The target is a nuclear pore complex subunit from Cytophagales, possibly a single domain of it.

Target sequence: MYTAKGTESSPEIHLDFQKGLFRISGKSIPENPWEVYQPILDHLAEYQKAPISDTILEIELEFFNTSSSKMLLDIINELEKIHAANKSNVLIKWMYNDEDMMEVGEDFKYLLSVPFELINVS

Starting minibinder: QMTEEEALEPARDFIVEAAGQRNDPEFWRRIILGNPEIYSDPVLEALARIGSRRIRELARELLEEYDAKQ

Structure prediction before any mutation:
């Protein structure tokens, strides 16, 4: 399992590889997005070798900057590859509490072919 | 000349960048107008098809501005 505490500028992260349950939540405006997101990509590079049958990524971000947006897309693309290879049933859950974040989720859903749910949590 | 398929890549790249700048249409407009070699008519047409409501509205507005200058 990998975890990172959330801060005023970086998300809380939980990766439970045994359950296939991944969660990114909070705020993401880091000065160095690599320090925040590269550990996730590194763990996914190992996970994709032998993933469990069902994988869920929950994203519940209050706000994020452009550099975080690009890293989030990289993470989702790695899960999309696992899904397309039939190594795991992947689902992205985009959790939003306002209309602006809902529309951002719609943009990502349209760009991707991985199963992607928009969930109102307000 | 750029095809419809070729226009999808820069349109998708813009959408990802705009996600981090939500509620800042002036920033989006500045990016498009400052990079006309990237955001040509085919790319704006792609954005008008695949963007969220706010992005589609901006793309259509900019296409109309381009037509008015011809």
């Amino acid at each position: 399992m990998y975890t990172a505490k959330g801060t005023e500028s970086s998300p809380e992260i939980h990766l439970d590889f045994q359950k296939g349950l991944f969660r990114i939540s909070g705020k993401s405006i880091p000065e160095n997005p690599w320090e925040v997101y590269q550990p996730i990509l590194d763990h996914l590079a190992e996970y994709q070798k032998a993933p469990i049958s069902d994988t869920i990524l929950e994203i519940e971000l209050e706000f994020f900057n452009t550099s975080s947006s690009k890293m989030l897309l990289d993470i989702i693309n790695e899960l999309e590859k696992i899904h397309a290879a039939n190594k795991s049933n992947v689902l992205i859950k985009w959790m939003y509490n306002d209309e602006d974040m809902m529309e951002v989720g719609e943009d990502f859903k349209y760009l991707l072919s991985v199963p992607f749910e928009l969930i109102n949590v307000s | 000349q750029m095809t419809e398929e070729e226009a999808l890549e820069p349109a998708r790249d813009f959408i990802v960048e705009a996600a981090g700048q939500r509620n800042d249409p002036e920033f989006w407009r500045r990016i498009i107008l400052g990079n006309p070699e990237i955001y040509s008519d085919p790319v704006l047409e792609a954005l008008a098809r695949i963007g969220s409501r706010r992005i589609r509205e901006l793309a259509r507005e900019l296409l109309e501005e381009y037509d008015a200058k011809q």

All structures and binding outcomes here are computed predictions, and none has been measured experimentally.

The first step mutates the binder from P to A at position 42 and A to F at position 48, both in helix 3, where neither residue has a steady contact with the target. The result is a better predicted binder and becomes the incumbent. The new side chains also stay clear of the target, but contacts shift elsewhere. Binder S52 now packs against target E106 and D107, though it loses its backbone hydrogen bond to D107. Binder R54 gains a salt bridge to D107, and binder A19 leaves target F64. The benefit is probably indirect, perhaps through the packing of helix 3, and cannot be assigned to either mutation.

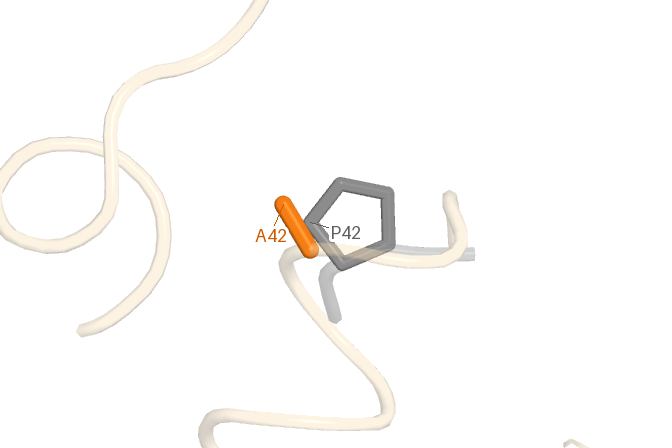
P to A at position 42, with no target residue near enough to draw; close-ups show old side chains in gray, new ones in orange and target residues in blue. Each close-up shows one of several predicted models, with close polar atoms joined by dashes; some don't hold up in repeat predictions, and the text doesn't count them.

Step 2 changes V to L at position 16, G to Y at 20 and N to D at 23. In helix 1, V16 packs against target S69, K70 and L73 and makes a backbone hydrogen bond to S69, while G20 grazes target F64, N65, T66 and S69. In the following loop, N23 hydrogen-bonds to target D100. This variant is a far poorer predicted binder, with no reliable placement on the target. Larger side chains may crowd helix 1 away, and the new aspartate may repel D100.

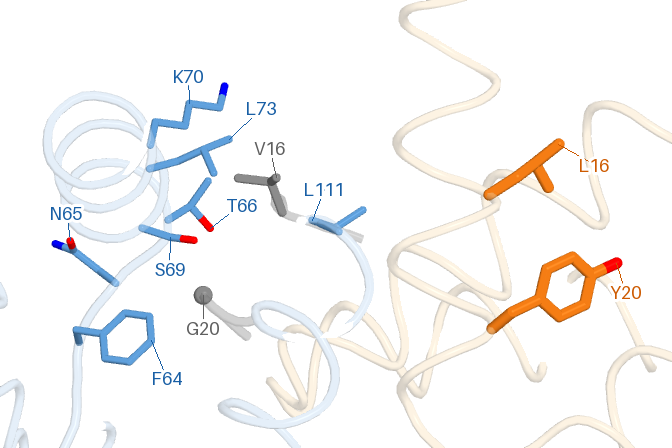
V to L at 16 and G to Y at 20, laid onto the incumbent's pose near target F64, T66, S69 and L73.

Next come N to R at position 23, S to K at 52 and R to L at 54. N23 bonds to target D100. The loop residue S52 hydrogen-bonds to target D107 and packs against E106, D107 and Y110, while R54, in helix 4, rests on target E103 and pairs with D107. The combination is a much poorer predicted binder whose position is uncertain. Removing both polar partners of D107 is a plausible cause.

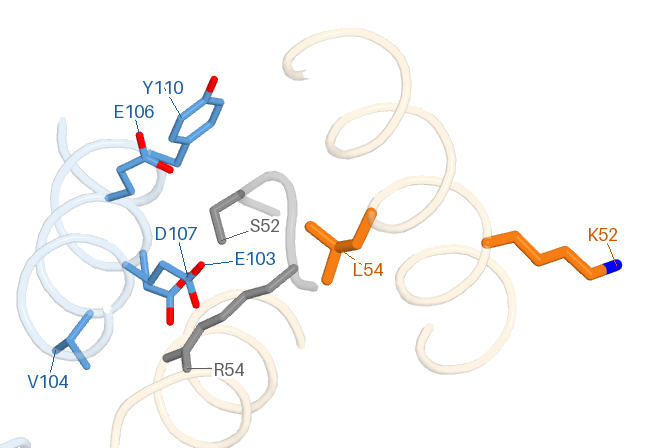
S to K at 52 and R to L at 54, laid onto the incumbent's pose near target E103, E106, D107 and Y110.

Step 4 alters helix 4, with I to L at position 55 and A to E at 68. I55 only brushes target D107, and A68 has no lasting contact. A poorer predicted binder results, without a dependable pose. Such sparse contacts do not explain the loss.

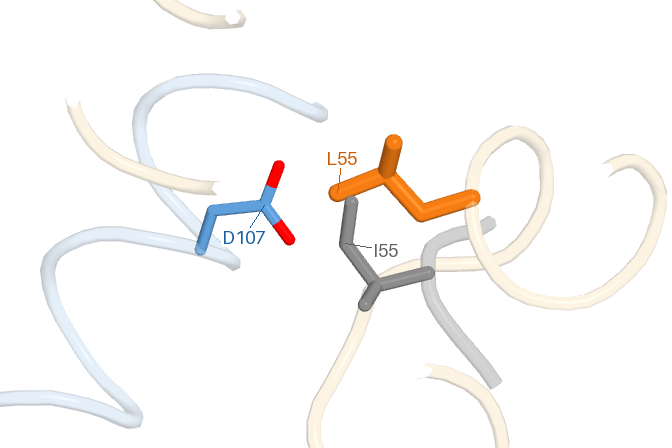
I to L at 55, beside target D107.

Step 5 makes one mutation, I to H at position 50, where the helix 3 isoleucine lightly touches target Y110 and L111. It yields a far poorer predicted binder that cannot be placed with confidence. A polar ring may suit this hydrophobic spot badly, or may disturb the binder's own packing.

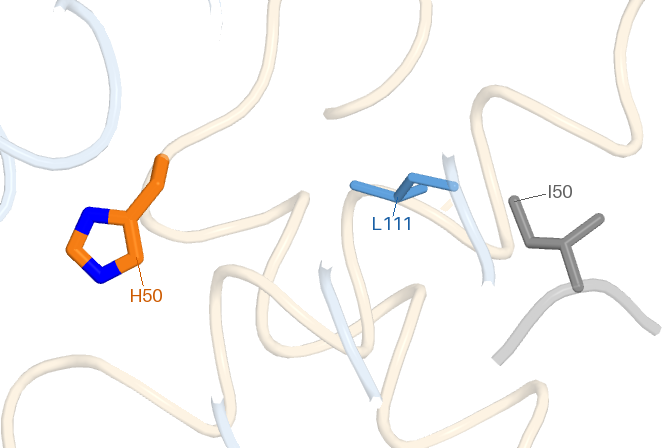
I to H at 50, laid onto the incumbent's pose near target L111.

In step 6, R goes to Q at position 54, I to G at 55 and R to F at 56. R54 holds the salt bridge to target D107, while I55 and R56 just reach target D107 and Y110, respectively. Again the variant is a much poorer predicted binder with no settled pose. Glutamine cannot supply the lost charge, and glycine may loosen helix 4.

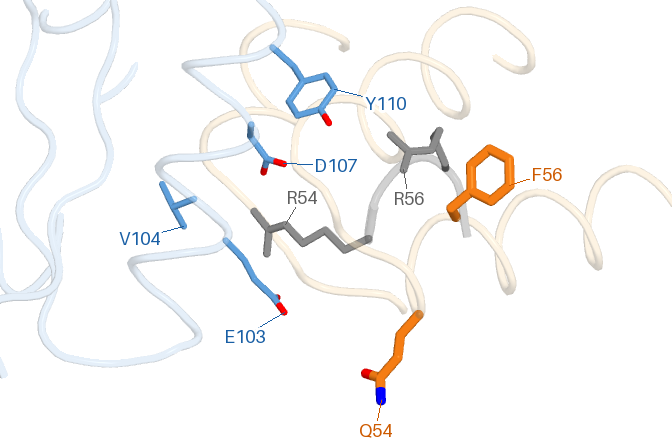
R to Q at 54 and R to F at 56, laid onto the incumbent's pose near target E103, D107 and Y110.

Step 7 pairs V to T at position 16, which sits against target S69, K70 and L73, with R to Q at 56, which skims target Y110. Predicted binding is about the same, so the incumbent stays. T16 keeps all of valine's contacts, probably because it has nearly the same branched shape. Q56 makes no steady contact, and binder Q21 loses its hydrogen bond to target T66.

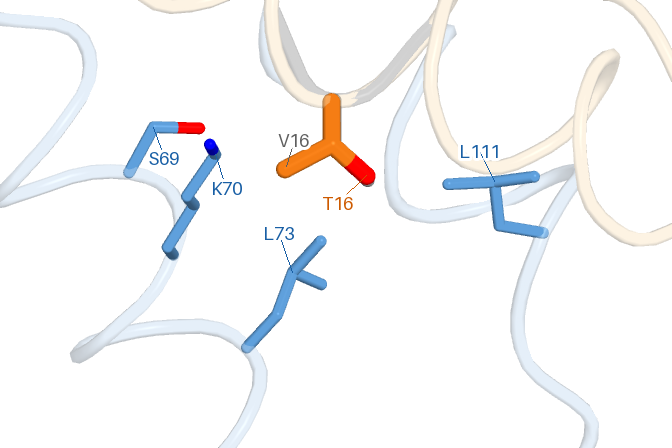
V to T at 16, with target S69, K70, L73 and L111.

Step 8 tries V to D at position 16 and R to F at 53. V16 lies against target S69, K70 and L73, and R53, in helix 4, forms a salt bridge with target E103. The pair makes a far poorer predicted binder, and no trustworthy pose emerges. Burying a charge beside L73 could be costly, as could losing the salt bridge.

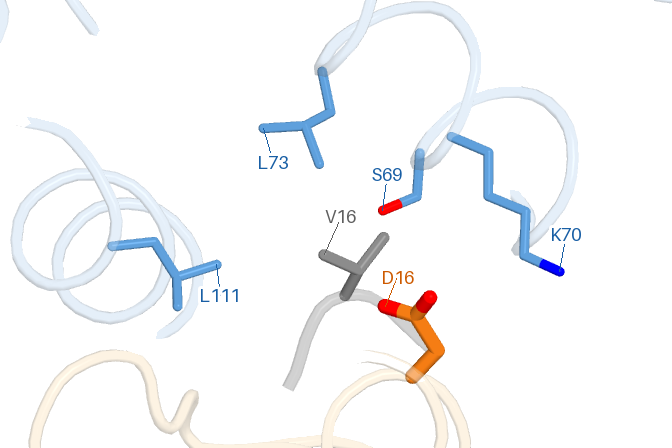
V to D at 16, laid onto the incumbent's pose near target S69, K70 and L73.

The mutations in step 9 are I to E at position 15, R to F at 22 and I to L at 50. I15, in helix 1, packs against target D107 and L111. The loop residue R22 leans on target F63, and I50 grazes target Y110 and L111. This is a much poorer predicted binder, with its placement unresolved. One suspect is E15, which trades hydrophobic packing for a negative charge near D107.

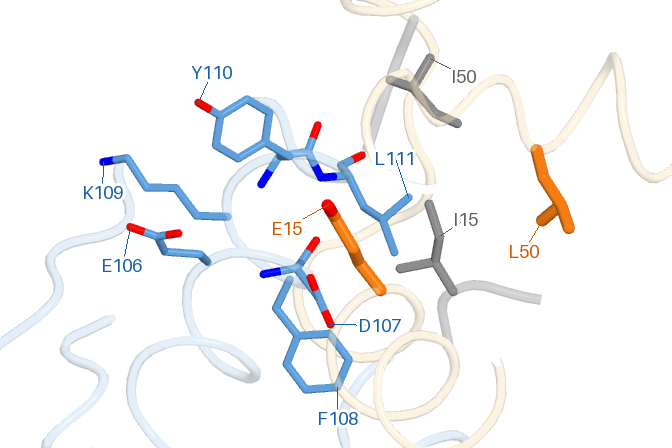
I to E at 15 and I to L at 50, laid onto the incumbent's pose near target D107, Y110 and L111.

Step 10 combines V to P at position 16 with I to K at 50, replacing the residue bonded to target S69 and the one brushing target Y110 and L111. Here too the outcome is a far poorer predicted binder lacking a reliable pose. Proline may distort helix 1, and lysine brings charge to a hydrophobic site.

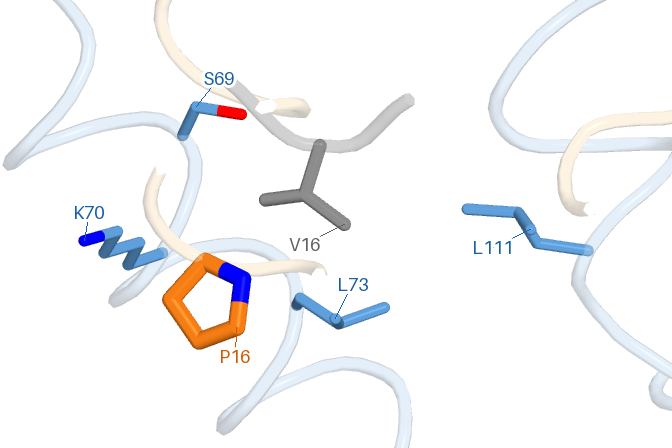
V to P at 16, laid onto the incumbent's pose near target S69, K70 and L73.

Step 11 changes only R to N at position 22, the loop residue resting on target F63. The variant is a much poorer predicted binder and has no clear position on the target. The cause could lie in the lost contact or in the loop's shape.

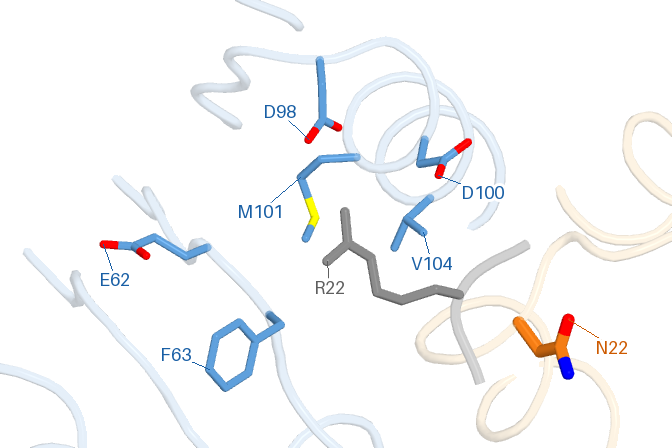
R to N at 22, laid onto the incumbent's pose near target F63, D98 and D100.

Step 12 introduces V to F at position 16, A to L at 19 and N to M at 23. V16 contacts target S69, K70 and L73, A19 in helix 1 packs against target F108, and N23 bonds to target D100. Together they give a far poorer predicted binder, its pose in doubt. The likeliest inference is that this face of helix 1 has little room for added bulk.

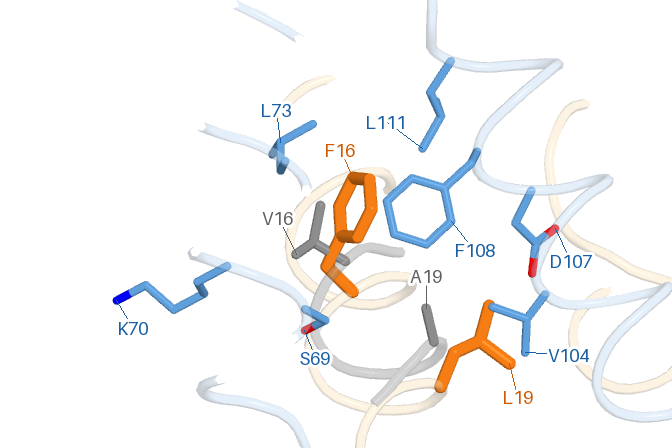
V to F at 16 and A to L at 19, with target S69, L73, F108 and L111.

Step 13 returns to the residue against target F63, with R to P at position 22. This is a better predicted binder, and it takes over as the incumbent. P22 makes no steady target contact, so losing F63 cannot by itself explain the result with asparagine. Proline restricts the backbone and may hold the loop in a useful shape, whereas asparagine may favor a different one.

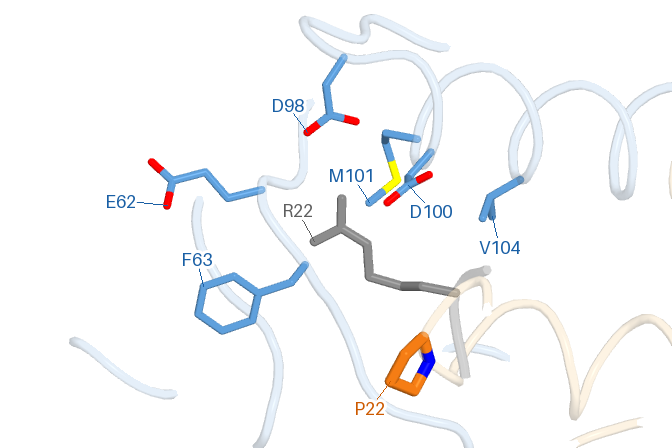
R to P at 22, with target F63, D98, D100 and M101.

Step 14 changes R to K at position 29 and G to N at 34, both in helix 2, and P to L at 36 in the next loop. None of the three has a lasting target contact. The variant is a better predicted binder, and all three mutations carry forward. The new residues make no steady contact either, so the interface does not explain the gain.

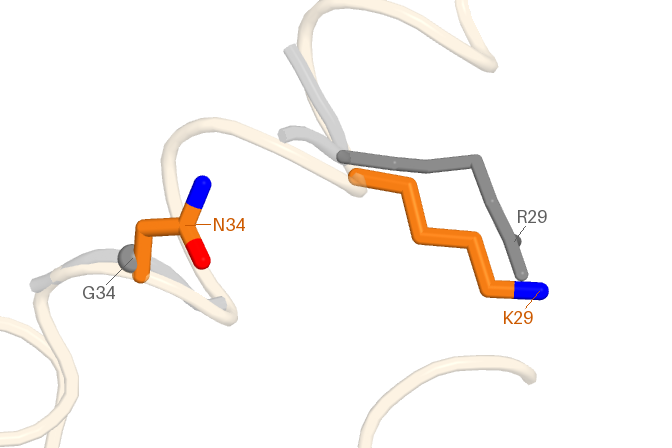
R to K at 29 and G to N at 34, with no target residue near enough to draw.

Step 15 brings Q to N at position 1, N to W at 23 and I to S at 31. Q1, at the chain's start, and I31, in helix 2, have no steady target contact, while N23 by now hydrogen-bonds to target D100 and E103. A better predicted binder emerges and becomes the incumbent. None of the new residues holds a target contact. Elsewhere, binder I55 now packs against target D107, and binder E17 loses a salt bridge to target K70. The hydrogen bonds from N23 appear dispensable, but no single mutation can take the credit.

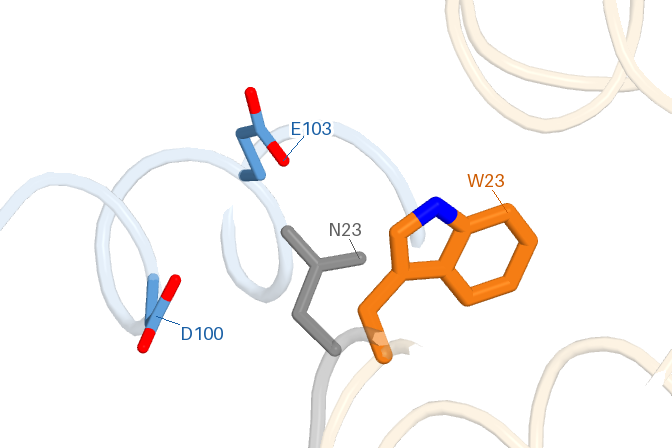
N to W at 23, with target D100 and E103.

Step 16 changes P to L at position 10, a helix 1 site with no lasting target contact. It is neither a better nor a poorer predicted binder to any clear degree, and the incumbent remains. L10 also stays off the target, and binder I55 loses its packing against target D107.

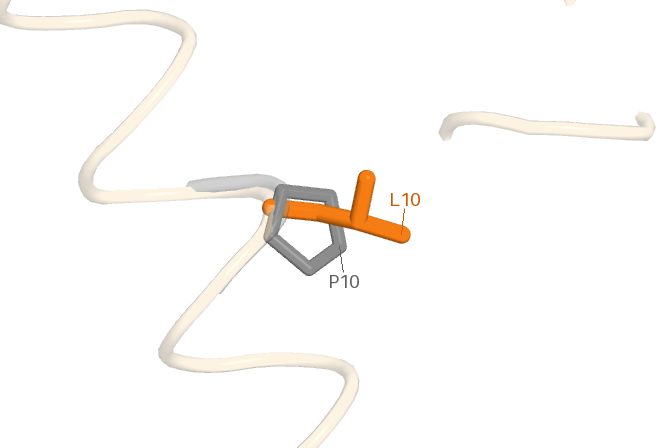
P to L at 10, with no target residue near enough to draw.

The best design overall carries the mutations of steps 1, 13, 14 and 15. It is a far better predicted binder than the start, and its interface is modelled with confidence.

Final sequence: NMTEEEALEPARDFIVEAAGQPWDPEFWKRSILNNLEIYSDAVLEALFRIGSRRIRELARELLEEYDAKQ

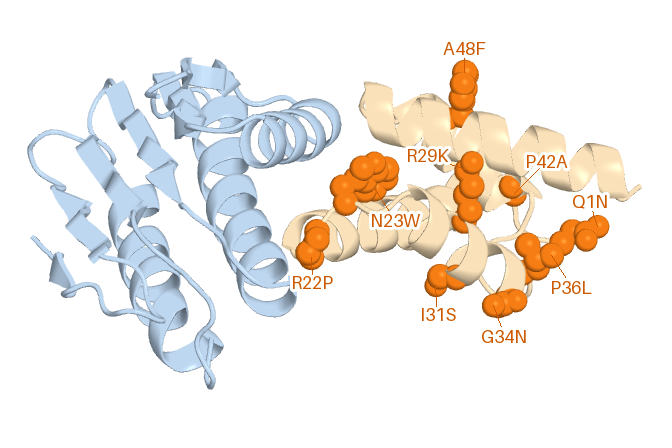
The final complex, with the target in pale blue, the binder in pale orange and the side chains that differ from the start as orange spheres.

For this target, the predictions favor a binder whose helix 1 fits closely against a partly hydrophobic surface. Binder R12 and I15 pack against target L111, and a small A19 meets target F108. Position 16 suits a compact, branched side chain, valine or threonine, against target S69, K70 and L73. Binder E17, through its backbone, and Q21 hydrogen-bond to target T66. At the target's acidic patch, the predictions favor a small hydrogen-bonding residue at binder position 52, facing D107, and a positive one at 54, bridging E103 and D107. They also favor keeping isoleucine at binder positions 50 and 55, and placing proline at 22.

The clearest mutations to avoid are histidine at 50 and asparagine at 22, each tested alone. Bulk at 16, 19 or 20, negative charge at 15 or 16, proline at 16 and loss of the arginines at 53 or 54 also look unfavorable, though they appear only in combinations. Every retained mutation ends up without a steady target contact, which suggests preserving the contact residues and refining the scaffold that positions them.